# Shaping a minibinder against a Tenacibaculum DUF1842 protein

The target was a DUF1842 domain-containing protein from Tenacibaculum, and the sequence used may represent one domain of it. The site consisted of a set of β-strands, their neighbouring loops and the N-terminal segment. The binder was a 63-residue miniprotein with a short strand and two helices.

Target sequence: MSTQTEITTNVQTMQGTLGSLVNLNGSYVNFNLIVDEETHQVHGTVRIHMNPPVEKPYVGNVKGTVYATGYGAFTKVITLEGAIPSNDAISTIVFPFNAHFALEANSKGLGGFNFRGKHYENLPVEVRS

Starting binder: QKKKYTLKELLQILLENFEEQVEYAAEAKEDGGNKEKVFKLIIEIFEAFIDIFKRILEKAKSQ

Predicted starting complex, target first:
Amino acid sequence: MSTQTEITTNVQTMQGTLGSLVNLNGSYVNFNLIVDEETHQVHGTVRIHMNPPVEKPYVGNVKGTVYATGYGAFTKVITLEGAIPSNDAISTIVFPFNAHFALEANSKGLGGFNFRGKHYENLPVEVRS
Amino acid sequence: QKKKYTLKELLQILLENFEEQVEYAAEAKEDGGNKEKVFKLIIEIFEAFIDIFKRILEKAKSQ
Repeated sequence: MSTQTEITTNVQTMQGTLGSLVNLNGSYVNFNLIVDEETHQVHGTVRIHMNPPVEKPYVGNVKGTVYATGYGAFTKVITLEGAIPSNDAISTIVFPFNAHFALEANSKGLGGFNFRGKHYENLPVEVRS
Repeated sequence: QKKKYTLKELLQILLENFEEQVEYAAEAKEDGGNKEKVFKLIIEIFEAFIDIFKRILEKAKSQ
């Protein structure tokens, strides 16, 4: 079996951004996910950039679900949740995180997230790969 | 929905994500410093990826 053999699978990576990078007063999330459409499971990592900006973003693990949908142009919906450690080196506090987004076939969509008592909705989503 | 990859491409992508997930889990802190939740998270990551790798290898043999 060659490592050049092509295979077709229901497992894919999704790397992208929830939120706008051009809005200096906006918060956003970079995500790096493994999406398994066979088991409907999602897991991966997030980097959360809060406004006002701090030297280091919050980083942590997430898990969630993926389901197919037929709502307008959207073809799938992803939900995520995680317990994200403080970005303060001496703190042991973790903060709850959750997010949701709906994707079109062209890898663009809309979503929102909750983190540290802030709620963001109607944010653009872009999946690069 | 299905995606097409070479086996090499898919394994590389999955391993890079696996490494990042383990790195973040190993640096995780628990309320009160409880390490058992960190170990449990790392185990869950390993189990999820083992399941995925098994299914990919089965597909590679059948294709």

All structures and binding outcomes here came from computation, and none from experiment. Target residues are labelled as such; all others belong to the binder.

## 1. F49Y

F49Y, in the second helix, was predicted to be deleterious relative to the starting design. Phenylalanine had rested against target I34 and H43, whereas tyrosine only grazed the isoleucine, and Q21 lost its hydrogen bond to target H43. The added hydroxyl probably fitted poorly into this closely packed patch.

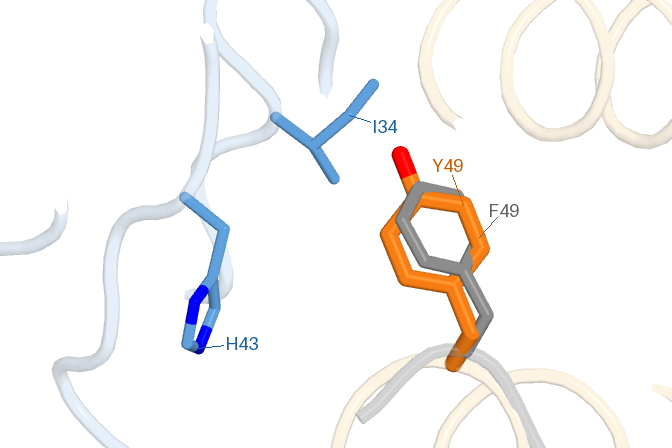
F49Y beside target I34 and H43, with the old side chain gray, the new one orange and target residues blue. Throughout, dashed lines are the polar contacts of just the one model drawn; some don't hold up in repeat predictions, and the text doesn't count them.

## 2. R55H

R55H, further along that helix, was predicted to be neutral and was not kept. Arginine had formed salt bridges with target D36 and E38, while the shorter, mostly uncharged histidine only brushed target D36 and T39. A new salt bridge from K2 to target E38, among other rearrangements, may have compensated.

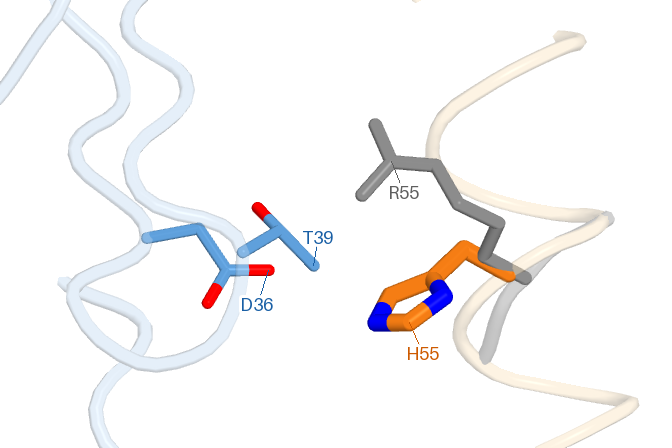
R55H near target D36 and T39, with the old binder overlaid on the new pose.

## 3. Y5R

The strand change Y5R scored about level with the starting design, which stayed in place. Arginine preserved the backbone hydrogen bond to target I7 but gave up tyrosine's packing against target T9 and Q12. K3 also lost its backbone bond to target T9, while K29 gained a hydrogen bond to target S86. An aromatic ring appeared dispensable here.

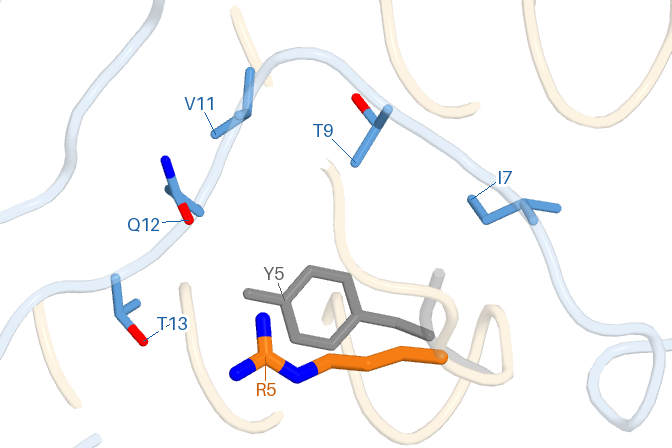
Y5R with target I7, T9, V11, Q12 and T13.

## 4. Q21V

Q21V, in the first helix, was predicted to diminish binding sharply. Glutamine had hydrogen-bonded to target H43 and lain against target G44 and T45. Valine is shorter, lacks an amide and suits helices less well. Any of these could have mattered, but the variant could not be placed reliably on the target.

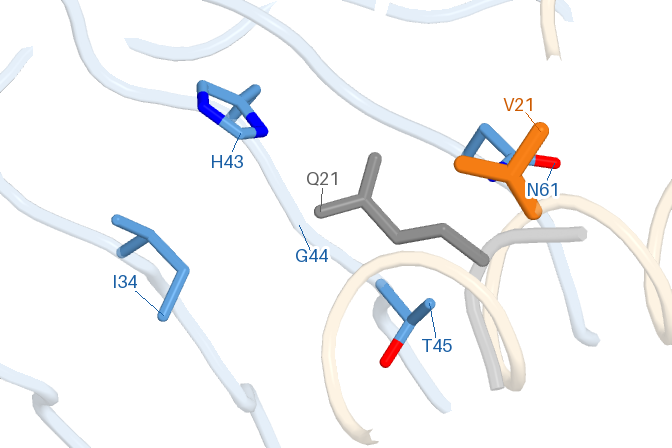
Q21V overlaid on the earlier pose, near target H43, G44, T45 and N61.

## 5. Y5F

With Y5F, the modelled interface deteriorated. Phenylalanine retained the backbone bond to target I7 and the packing against target T9, losing only the contact with target Q12. Arginine had lost that contact too without penalty, so the contacts did not explain this result.

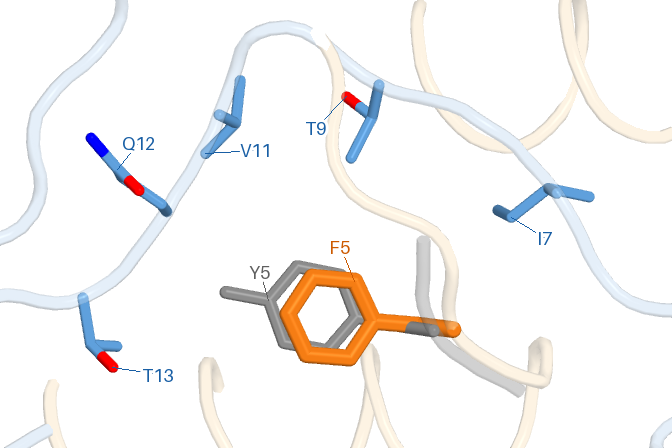
Y5F with target I7, T9, V11, Q12 and T13.

## 6. Y24W

Y24W, in the first helix, was predicted to boost binding and became the best design so far. Tyrosine had touched target T45, V59 and G60 and hydrogen-bonded to target R47. Tryptophan instead lay across target N30, F31, N32, T45, V46 and R47. Its broader ring probably covered these strands well enough to outweigh the lost bond. Elsewhere, K2 gained a salt bridge to target E38, and contacts with target Q12 disappeared.

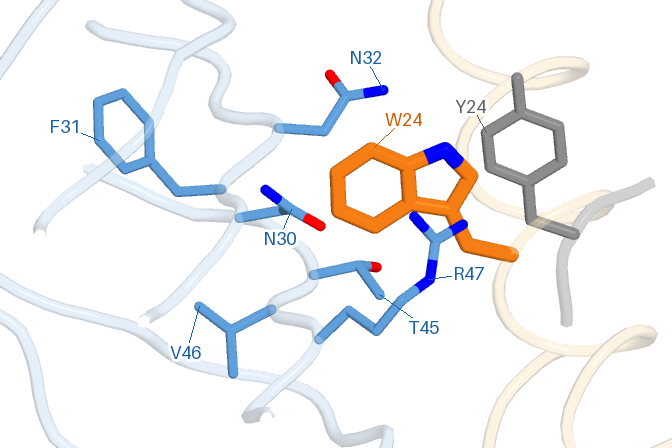
Y24W with target N30 to N32 and T45 to R47, with the old binder overlaid on the new pose.

## 7. E27L

Adding E27L gave a design that scored below Y24W alone. One helical turn beyond W24, glutamate had formed a salt bridge with target R47, whereas leucine found no lasting contact. Removing the negative partner of that arginine was the likely cost, although K2 also lost its salt bridge.

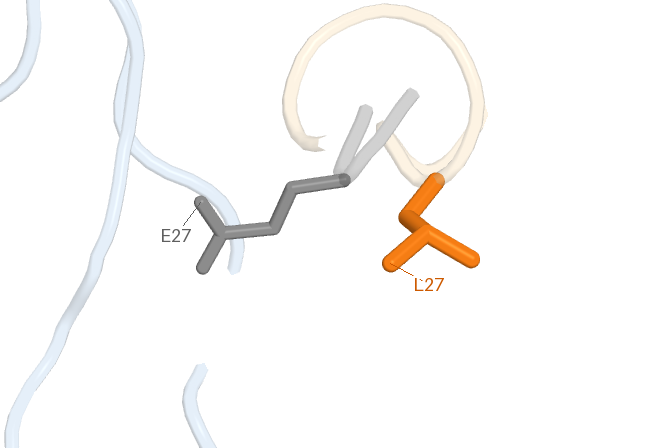
E27L, with the old binder overlaid on the new pose and no target residue near enough to draw.

## 8. L14D

L14D, in the first helix, was predicted to be strongly deleterious. Leucine had made a hydrophobic contact with target I34, and the aspartate variant yielded no dependable pose. Burying a charge beside isoleucine would be costly, and aspartate may also have destabilized the helix.

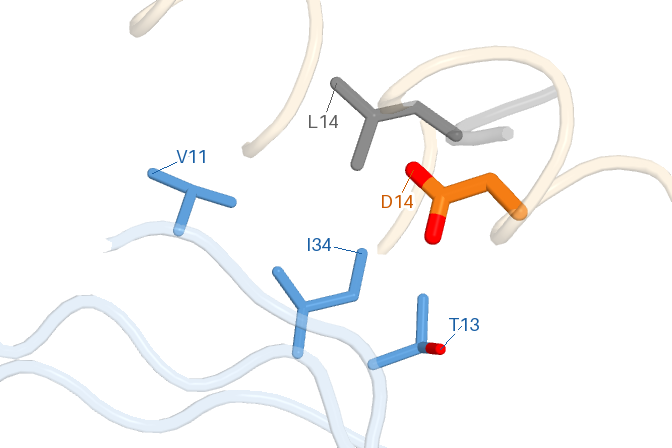
L14D overlaid on the earlier pose, near target V11, T13 and I34.

## 9. K4T

The modelled interface improved with the strand change K4T, which was carried forward alongside Y24W. Lysine had only skimmed target E6, I7 and T8. Threonine packed against target E6 and hydrogen-bonded to target T8. Its β-branched shape favors strands, so it may have steadied the pairing with the target while positioning a useful hydroxyl. The gain came despite losing the salt bridge from K2 to target E38.

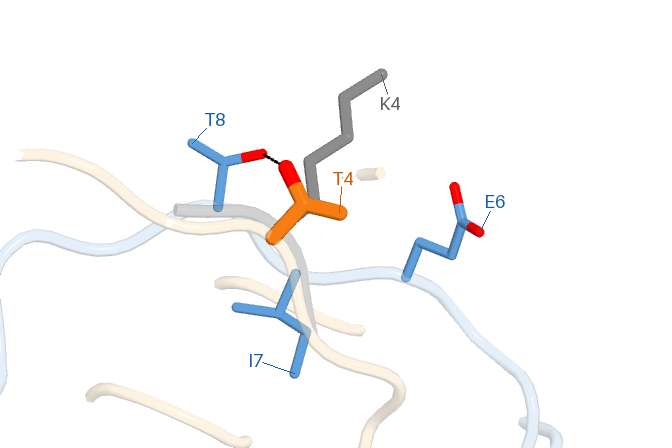
K4T alongside target E6, I7 and T8.

## 10. I56Y

I56Y, in the second helix, scored far below K4T/Y24W, the best design so far. Isoleucine had scarcely reached target I7. Tyrosine pressed against target I7, T9 and V11 and hydrogen-bonded to target E38 and the backbone of target N10. However, the pose shifted, separating K2 from target N10 and T6 from target Q4. The bulky ring may have made its contacts at the expense of the overall fit.

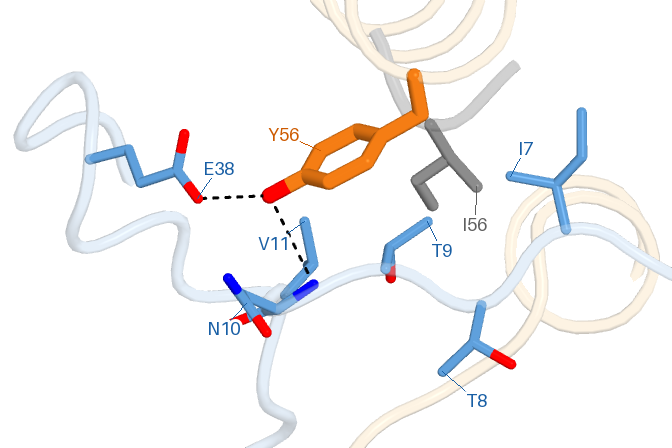
I56Y with target I7 to V11 and E38.

## 11. Q1S

Q1S, at the binder's N-terminus, was predicted to be neutral and was not adopted. Both side chains made only glancing contact with target T9, N10 and E37, suggesting that this position contributed little.

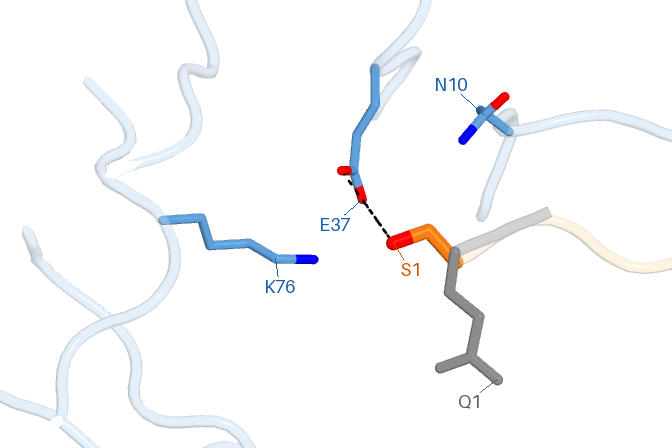
Q1S near target N10, E37 and K76.

## 12. N17T

N17T, in the first helix, was predicted to diminish binding. Threonine kept the packing against target T13 and I34 but lost asparagine's hydrogen bond to target N32. Its hydroxyl sits closer to the backbone than the amide does and probably could not reach the same partner.

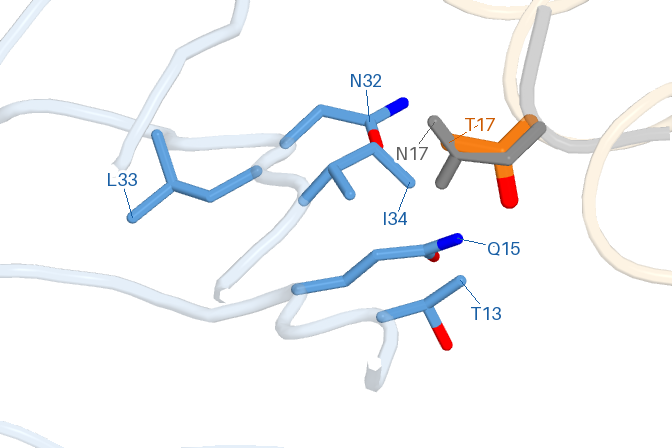
N17T with target T13, Q15, N32, L33 and I34.

## 13. F49I

The modelled interface deteriorated greatly with F49I. Isoleucine still met target I34 but lost phenylalanine's contact with target H43, as did I52 nearby. Hydrophobicity alone seemed insufficient: both isoleucine and tyrosine had failed to preserve the packing against that histidine, pointing to a preference for a flat, nonpolar ring.

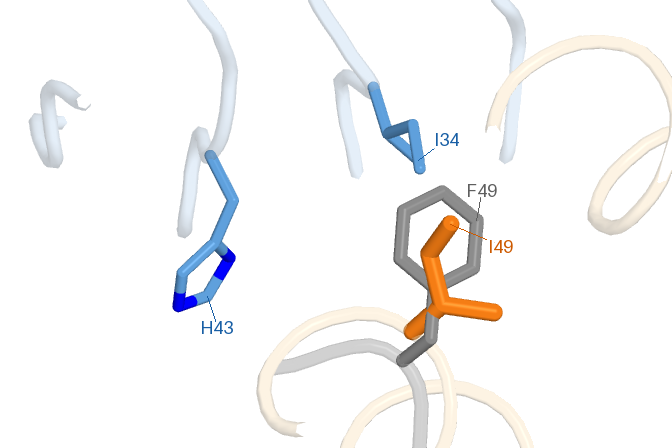
F49I beside target I34 and H43.

## 14. E30Q

E30Q, late in the first helix, scored about the same as the best design so far and was set aside. Glutamate had been in marginal contact with target K56, and glutamine had no consistent partner. Neighbouring D31 formed a salt bridge with that lysine, perhaps offsetting the removed charge.

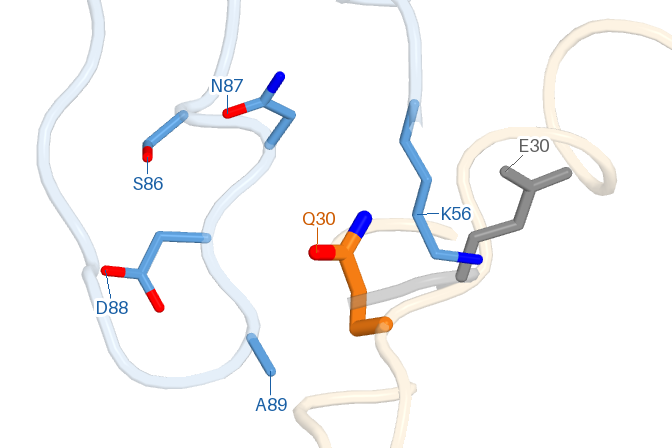
E30Q near target K56 and S86 to A89.

## 15. A48T

A48T, in the second helix, was predicted to be deleterious. Threonine touched target H43 as alanine had, but F49 and I52 both lost their packing against it. The larger, branched side chain may have crowded its neighbours away.

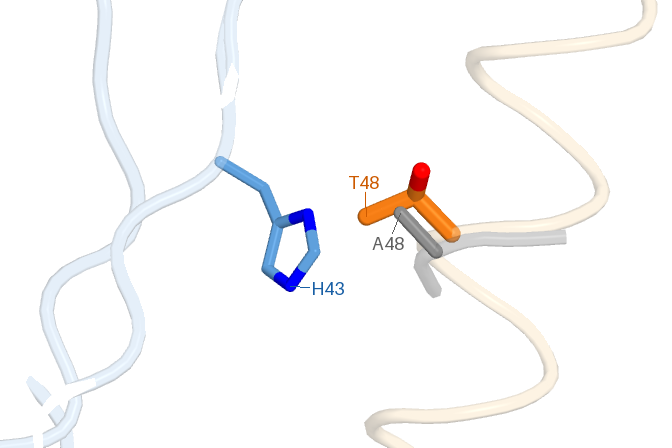
A48T beside target H43.

## 16. L7K

L7K, at the start of the first helix, scored far below the best design so far. Leucine had nestled among target M1, T3 and I7, with backbone hydrogen bonds to target T3 and T5. Lysine touched target Q4 and I7 but lacked those bonds, and K8 lost its hold on target T3. A nonpolar side chain here probably helped organize the target's N-terminal segment.

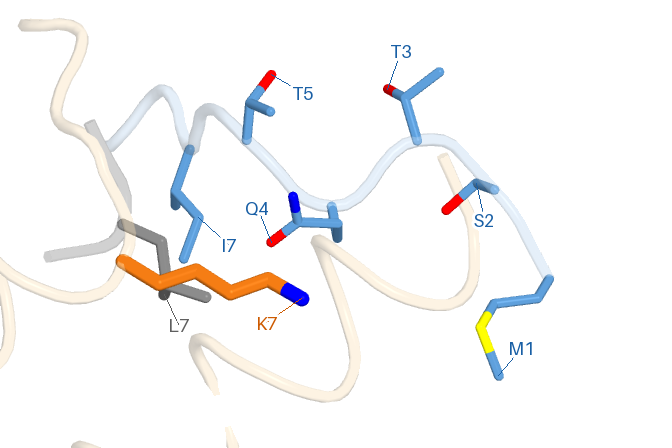
L7K with target M1 to T5 and I7.

## The resulting binder

The best design overall was K4T/Y24W. It scored far above the starting design, and its interface was predicted with confidence.

Final binder: QKKTYTLKELLQILLENFEEQVEWAAEAKEDGGNKEKVFKLIIEIFEAFIDIFKRILEKAKSQ

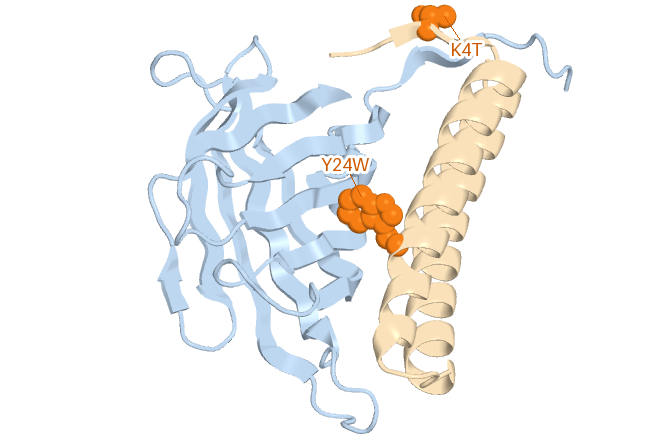
The final complex, with the target pale blue, the binder pale orange and the K4T/Y24W side chains as orange spheres.

## What this target wants from a binder

The predictions favored a short binder strand paired with target I7 and T9 through the backbones of Y5 and K3, with threonine at position 4 bonding to target T8. Just beyond it, they favored a nonpolar leucine at position 7 against the target's N-terminus.

Along the first helix, they favored hydrophobic L14, amide side chains at positions 17 and 21 near target N32 and T45, a broad tryptophan ring at 24, and an acidic residue at 27 facing target R47. On the second helix, small A48 and aromatic F49 suited the patch formed by target H43 and I34.

The changes to avoid, by these predictions, were charges at positions 7 and 14, β-branched replacements at 17, 21, 48 and 49, leucine at 27, and tyrosine at 49 or 56. Positions 1, 30 and 55 each tolerated the one substitution tried, while position 5 accepted arginine but not phenylalanine.